Engineer: The target is a DUF1934 domain-containing protein from Mycoplasmatota.

Target sequence: MRVKFSSLIKSPQSEDQKIAFESKLEKEEEISIDTQEPFTSYTFTNPENKGVLRIEIYNNKALLITEFSTIVLDKEQKHTIEYNTTYGQMFLESSLQLLSKTENEVNIHYSLYTLKGELVGQYFVVLEIEN

Starting minibinder: ERLIVFEKLGLDEEEFFAQGFEIEEDEDGNVSLYVILYDKRFLTVFAAALPFDLNDEEDREEFEEIKEDLLENGVRYLNAN

Modelled complex:
């Protein structure tokens, strides 16, 4: 099983960026032990640098999980993302605009803000699933 | 300038691009300057504090210069290509 990943990144302070690649996909149907919620996990590697990305899709939320952070995207509420550094903590707030999932395609559109409400960026993520 | 920021962070400017900054003061009055970066390696947002030693005079001067530049211009100049 393979995935075609793409993300369009828009930021007020830079030109648009697009990142796209194809990778081997590990797709699993799971049930959360803590909440009993069903979800689908999508695990794959950025082939250019071997960075691992795990995406978990629930009915009303998505988790974007990396070695360094987890971004929580929720249809019903904004979430705070914590970044711990040697010099302290910094926070961003997430906002989910679109979450859709079919057998062959996942679309995730989200924004990140500073706690002062300044837009950091908008991210348009697409997974195309190839059997 | 831009090279100084990426050099201080020990980051490759080809793998990151700047999306914002924050200035944070802790409970003891210590000021930190954060750069908010998109990490092209892991396809996510990364935040890093600029590692200045504010007990060192040269570092204090450089910190204040970078802080003033960011407040005036945002992070756009860090992405100049």

Analyst: Every structure here, and every gain, loss or tie, is a computed estimate rather than a measurement.

Engineer: What happens with E22D in the binder's first strand and A47M in its third?

Analyst: The modelled interface deteriorates. The shorter D22 keeps the salt bridge to target K116 but no longer rests against M90 and T114. M47 retains target M90 and trades Y83 for L92. Either change could be responsible, and the starting design remains the incumbent.

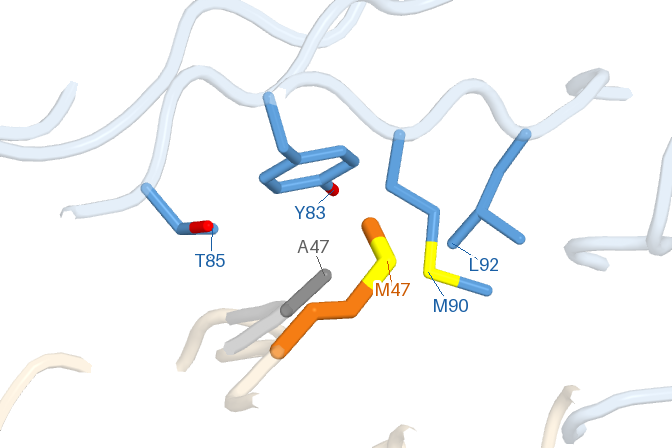
A47M near target Y83, T85, M90 and L92, with the old side chain gray, the new one orange and target residues blue. Throughout, dashed lines are the polar contacts of just the one model drawn; the discussion ignores those that don't recur across predictions.

Engineer: And F42T, in the loop before the binder's third strand?

Analyst: Computed binding goes down. The phenylalanine lies against target G51, T66 and F68, while threonine reaches only T66. Neighbouring binder R41 also loses its backbone hydrogen bond to target N46. New contacts elsewhere, including with target Y87, apparently don't compensate in this setting.

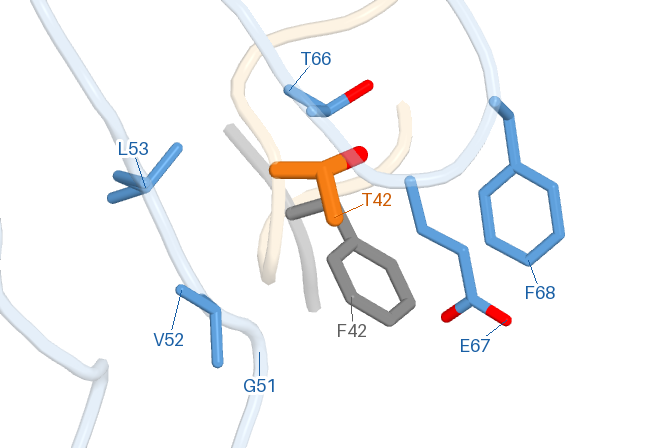
F42T beside target G51, T66 and F68.

Engineer: How about Q19M and E22L in the first strand, with A49E in the third?

Analyst: The modelled interface deteriorates sharply, leaving no reliable placement for the binder. In the incumbent, Q19 hydrogen-bonds to target Y123, E22 pairs with target K116, and A49 touches target Y87. The variant removes those polar groups and puts a charge beside an aromatic ring, but the effects can't be separated.

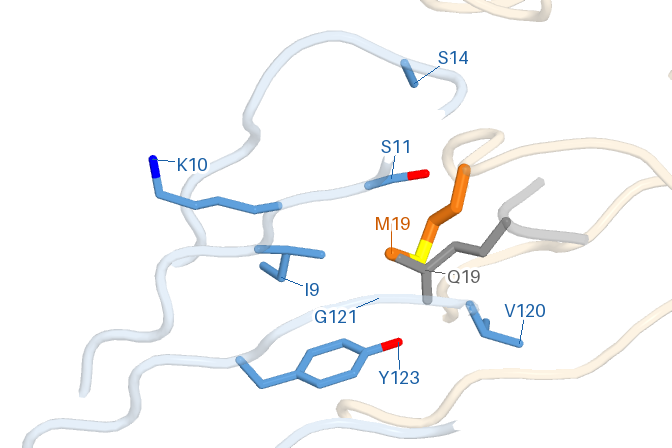
Q19M among target S11, V120 and Y123.

Engineer: What does A47D do alone?

Analyst: It sends computed binding down. Alanine fits against target Y83 and M90, whereas aspartate keeps only M90, and binder E22 loses its salt bridge to target K116. A carboxylate is costly to shield from water, so it probably suits this largely nonpolar patch poorly.

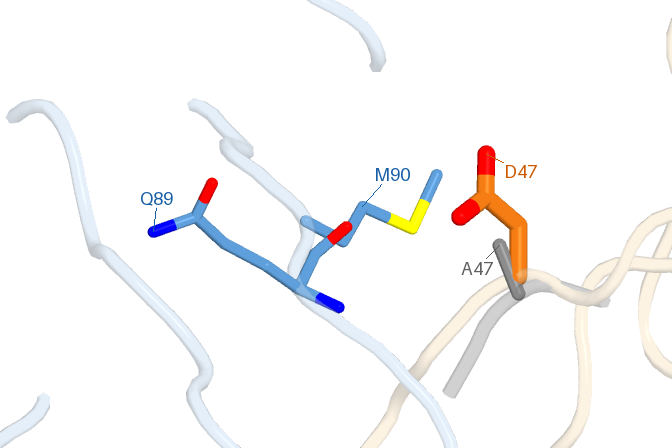
A47D near target Q89 and M90, with the old binder laid onto the new pose.

Engineer: What about P51F, further along the third strand?

Analyst: The modelled interface improves, and this variant becomes the incumbent. Proline only grazes target Y87, while phenylalanine settles against it, plausibly helped by its broad aromatic face. Binder Q19 gains a hydrogen bond to target S11, and binder A49 meets target T85. The E22 salt bridge to target K116 disappears, so it seems dispensable.

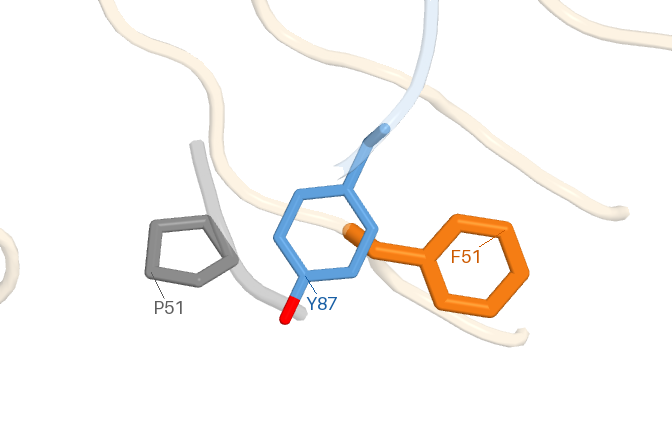
P51F next to target Y87.

Engineer: Suppose the binder takes I36S in its second strand, plus L43Q and L50F in its third.

Analyst: Computed binding goes down steeply, and no dependable pose emerges. I36 normally sits on target M90, L92 and V120, and L43 on target F5, I19, F21 and L53, while L50 hardly reaches target Y87. Polar side chains facing these greasy patches may be unwelcome, though no swap is tested separately.

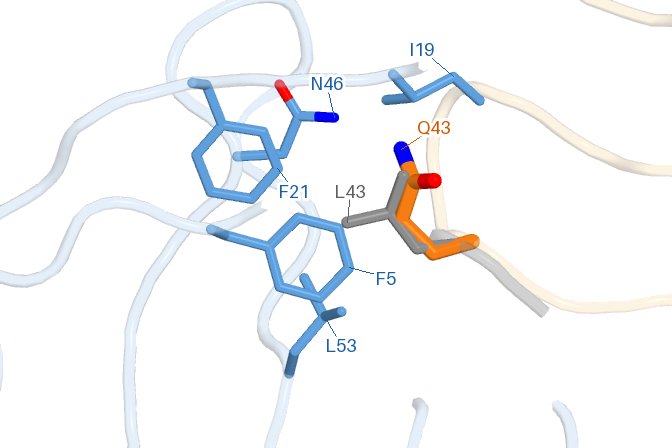
L43Q facing target F5, I19, F21 and L53.

Engineer: And Y34R in the second strand with F46P in the third?

Analyst: The modelled interface deteriorates badly, and the binder's position becomes uncertain. Y34 lies across target T85, G88 and M90 and hydrogen-bonds to the Y87 backbone. Arginine replaces that ring with a flexible, charged chain. F46 only brushes target Y83, but proline lacks a backbone NH and could disturb the strand. Either might explain the result.

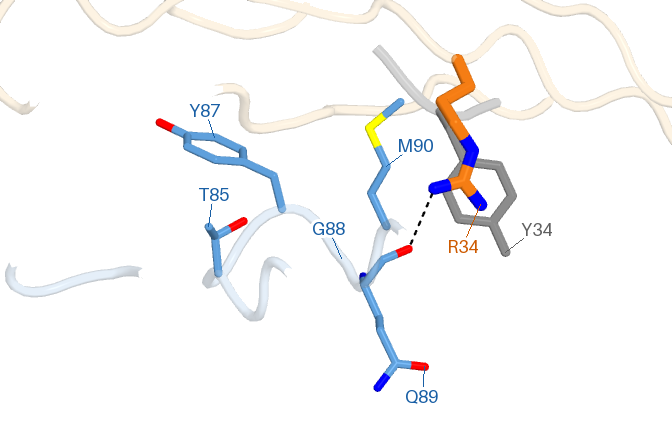
Y34R by target T85, Y87, G88 and M90.

Engineer: How does the binder fare with Y34T, Y38L and L43I?

Analyst: Computed binding goes far down, with no trustworthy pose. Y38, in the second strand, ordinarily contacts target I9, I19 and Y123. The variant strips the rings from both 34 and 38, and moves the side-chain branch at 43 closer to the backbone. Lost aromatic surface is a plausible cause, but an unproven one.

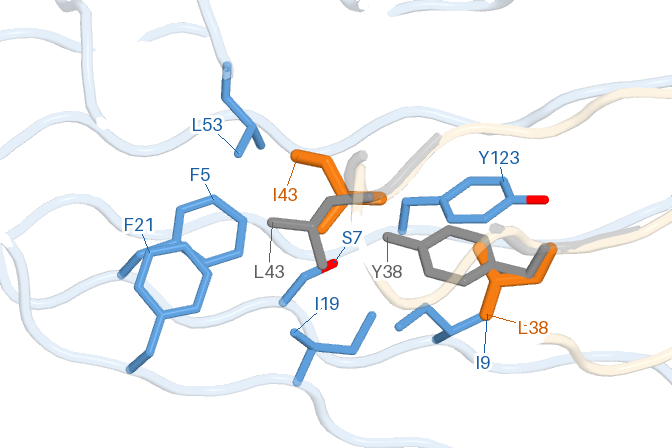
L43I and Y38L near target F5, I9, I19, F21 and Y123.

Engineer: What about Y38N by itself?

Analyst: The modelled interface deteriorates severely, and the binder again can't be placed with confidence. Here the effect belongs to a single swap. A short, polar asparagine presumably can't replace the ring that spans target I9, I19 and Y123, which suggests Y38 is an anchor.

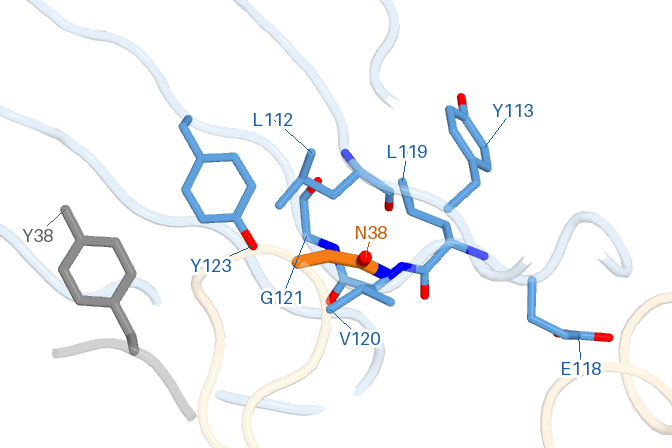
Y38N near target L112, V120 and Y123, with the variant laid onto the earlier design's pose.

Engineer: And Y38N together with F17W in the first strand?

Analyst: There is a large drop in computed binding, and no convincing pose. Binder F17 normally leans on target I9 and Q17. Y38N alone is enough for such a drop, so this shows only that a bigger ring at 17 doesn't rescue it.

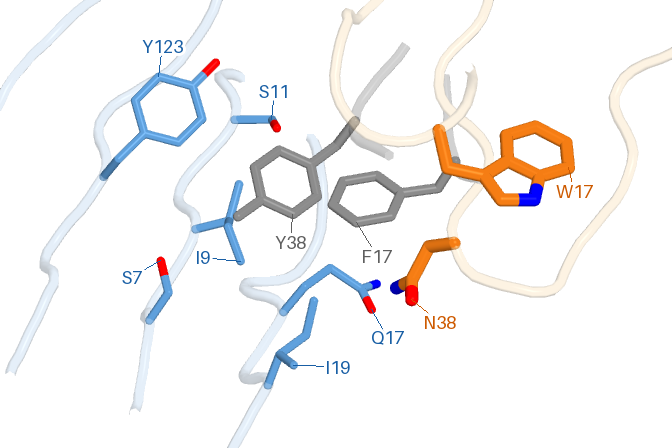
Y38N and F17W near target I9, Q17, I19 and Y123, with the variant laid onto the earlier design's pose.

Engineer: What comes of combining F42T with L43G?

Analyst: Computed binding goes up, and both swaps join P51F in the incumbent. T42 contacts target G51 and T66 but gives up F68. Glycine abandons most of leucine's packing, only skimming target F5 and I19. Meanwhile binder Y38 gains a hydrogen bond to target S7, and binder Y34 reaches target Q89.

Engineer: Why would that help, when F42T alone lowers computed binding?

Analyst: The local contacts don't explain it. Glycine may let the backbone settle differently, but L43G isn't tested alone, and P51F is now present too. It does show that a large hydrophobic side chain at 43 is not required.

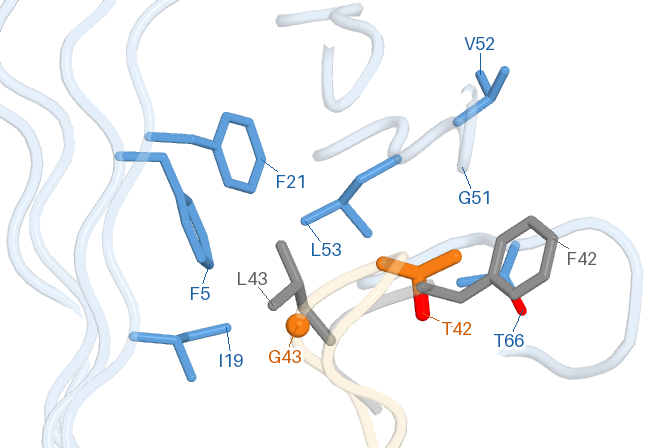
F42T and L43G beside target F5, I19, G51 and T66.

Engineer: How about V45P in the third strand, D69Q in the second helix and L78F near the binder's C-terminus?

Analyst: Computed binding stays about level, so the incumbent stands. Proline loses valine's backbone hydrogen bond to target Y83, but keeps L112 and Y123 and adds I71 and Y110. F78 adds target V120 to leucine's contacts with T114 and E118. Position 69 has no lasting target contact either way. Extra packing may offset lost hydrogen bonds.

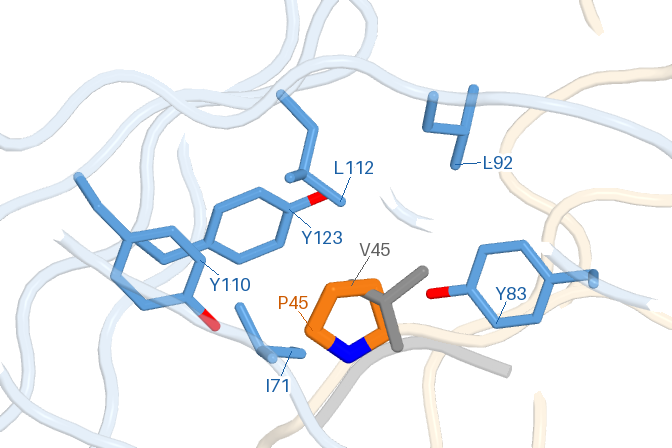
V45P among target I71, Y83, Y110, L112 and Y123.

Engineer: What do E22N and I36Y do together?

Analyst: The modelled interface deteriorates markedly. Binder 22 goes from faint contact to nothing steady. Y36 keeps isoleucine's contacts with target M90, L92 and V120 and adds T114. However, binder S32 loses its hydrogen bond to the target Y87 backbone, and binder Y34 comes away from target G88 and Q89. The bulkier ring may push the strand off that region, though E22N could contribute.

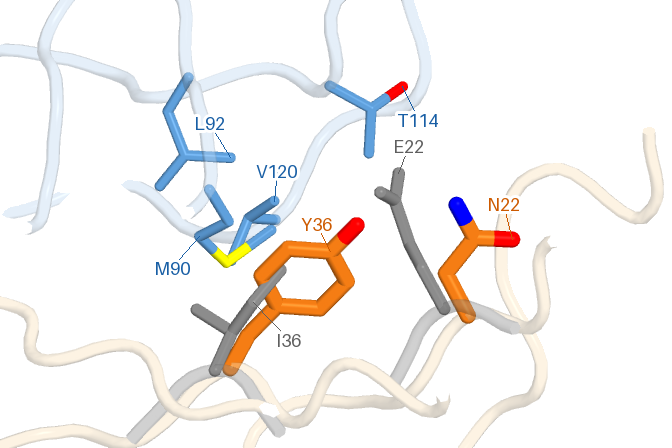
I36Y and E22N near target M90, L92, T114 and V120.

Engineer: And A47V?

Analyst: Computed binding is essentially unchanged, and alanine stays. Valine meets the same target residues, Y83 and M90. Binder Y38 and G43 pick up hydrogen bonds involving target S7, while Y38 loses target I19. The site seems to accept a slightly larger nonpolar group without rewarding it.

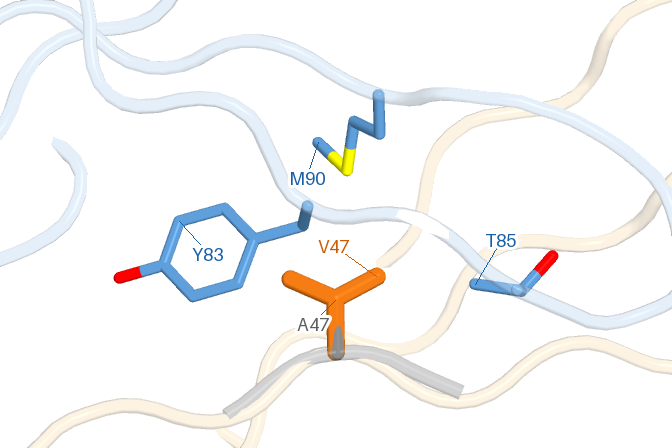
A47V against target Y83 and M90.

Engineer: What happens with E22H, alongside S32I and Y34W in the second strand?

Analyst: The modelled interface improves, and all three swaps enter the incumbent. H22 rests on target M90, which glutamate was scarcely reaching. I32 exchanges serine's hydrogen bond to the target Y87 backbone for packing on that residue. W34 also gives up a hydrogen bond there, but still covers target T85, G88, Q89 and M90. The binder's tail engages too, with N79 on target T114 and E118 and A80 on M90. Broader packing seems to outweigh the lost bonds, though the credit can't be divided.

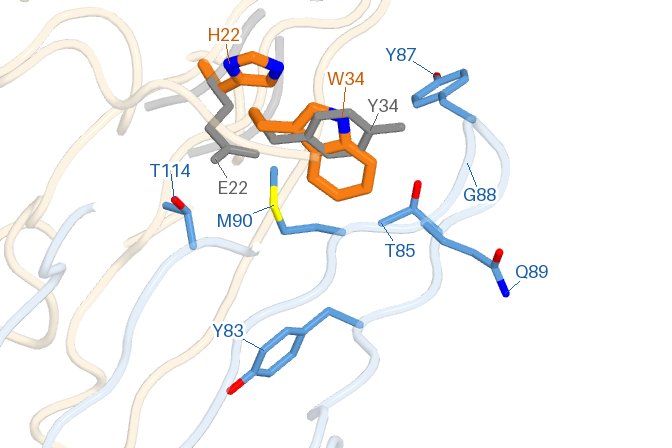
Y34W and E22H around target T85, Y87, G88, Q89 and M90.

Engineer: What about K40Q in the loop after the second strand, with V45I and A47T?

Analyst: Computed binding goes down. Q40 touches target I19 just as lysine does. I45 shifts its backbone hydrogen bond from target Y83 to S69 and adds I71. T47 keeps target Y83 but loses M90, as does binder N81. Since the similarly sized valine is tolerated at 47, threonine's hydroxyl is a suspect, but only that.

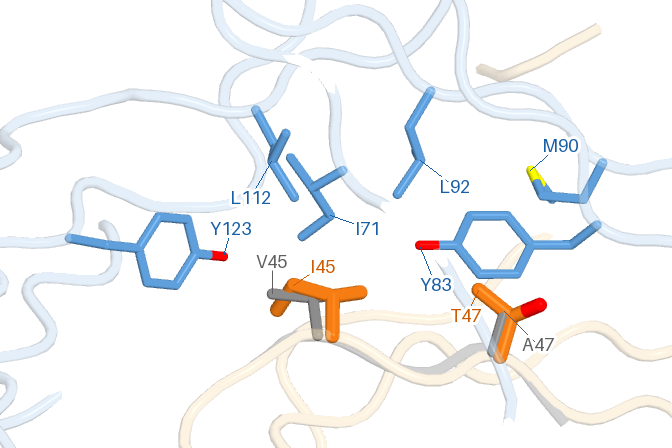
V45I and A47T near target I71, Y83, M90, L112 and Y123.

Engineer: And V45A with N79S in the binder's tail?

Analyst: The modelled interface holds roughly steady, so neither swap is kept. A45 retains target Y123, loses L112, and hydrogen-bonds through its backbone to S69 instead of Y83. S79 preserves asparagine's backbone hydrogen bonds to target T114 and E118 and its packing on K116. Those bonds don't use the binder's side chain, which may explain the tolerance.

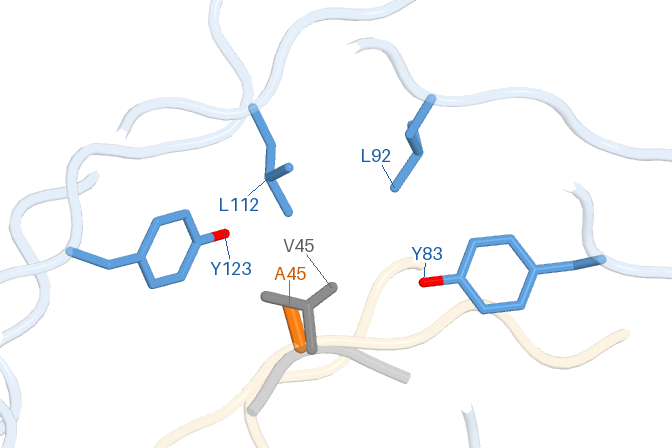
V45A near target Y83, L112 and Y123.

Engineer: Which design comes out best overall?

Analyst: The one carrying E22H, S32I, Y34W, F42T, L43G and P51F. Its predicted binding is far above the starting design's, and its interface is modelled with confidence.

Final sequence: ERLIVFEKLGLDEEEFFAQGFHIEEDEDGNVILWVILYDKRTGTVFAAALFFDLNDEEDREEFEEIKEDLLENGVRYLNAN

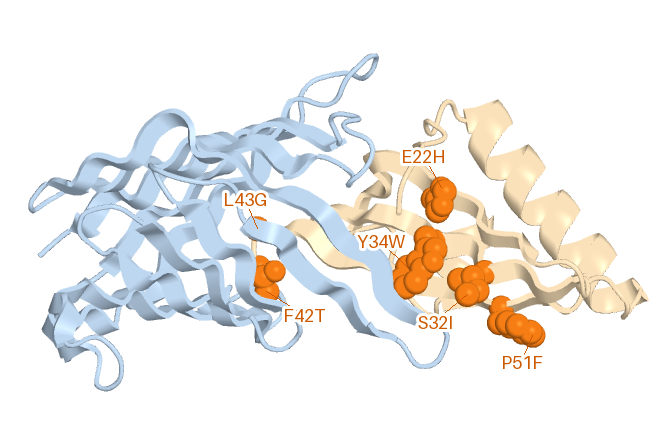
The whole final complex, with the target pale blue, the binder pale orange and side chains that differ from the start as orange spheres.

Engineer: So what does this target want from a binder?

Analyst: The predictions favor strands that lay aromatic and aliphatic side chains across the target's nonpolar surface. The clearest single-swap evidence supports Y38 against target I9, I19 and Y123, and F51 against target Y87. They also favor I32, W34 and H22, as a set, around target Y87 to M90, with I36 retained on target L92 and V120.

Binder 47 does best small and nonpolar, as alanine or valine, while 45 accepts several compact nonpolar residues. Threonine at 42 is favored only in the company of G43 and F51. Hydrogen bonds from binder Q19 to target S11 and Y123, and from the tail's backbone to target T114 and E118, complete the modelled interface.

The predictions argue against shrinking 38 to a polar residue or putting an acid at 47. Less certainly, because other swaps come along, they disfavor serine or tyrosine at 36 and removing the ring at 34.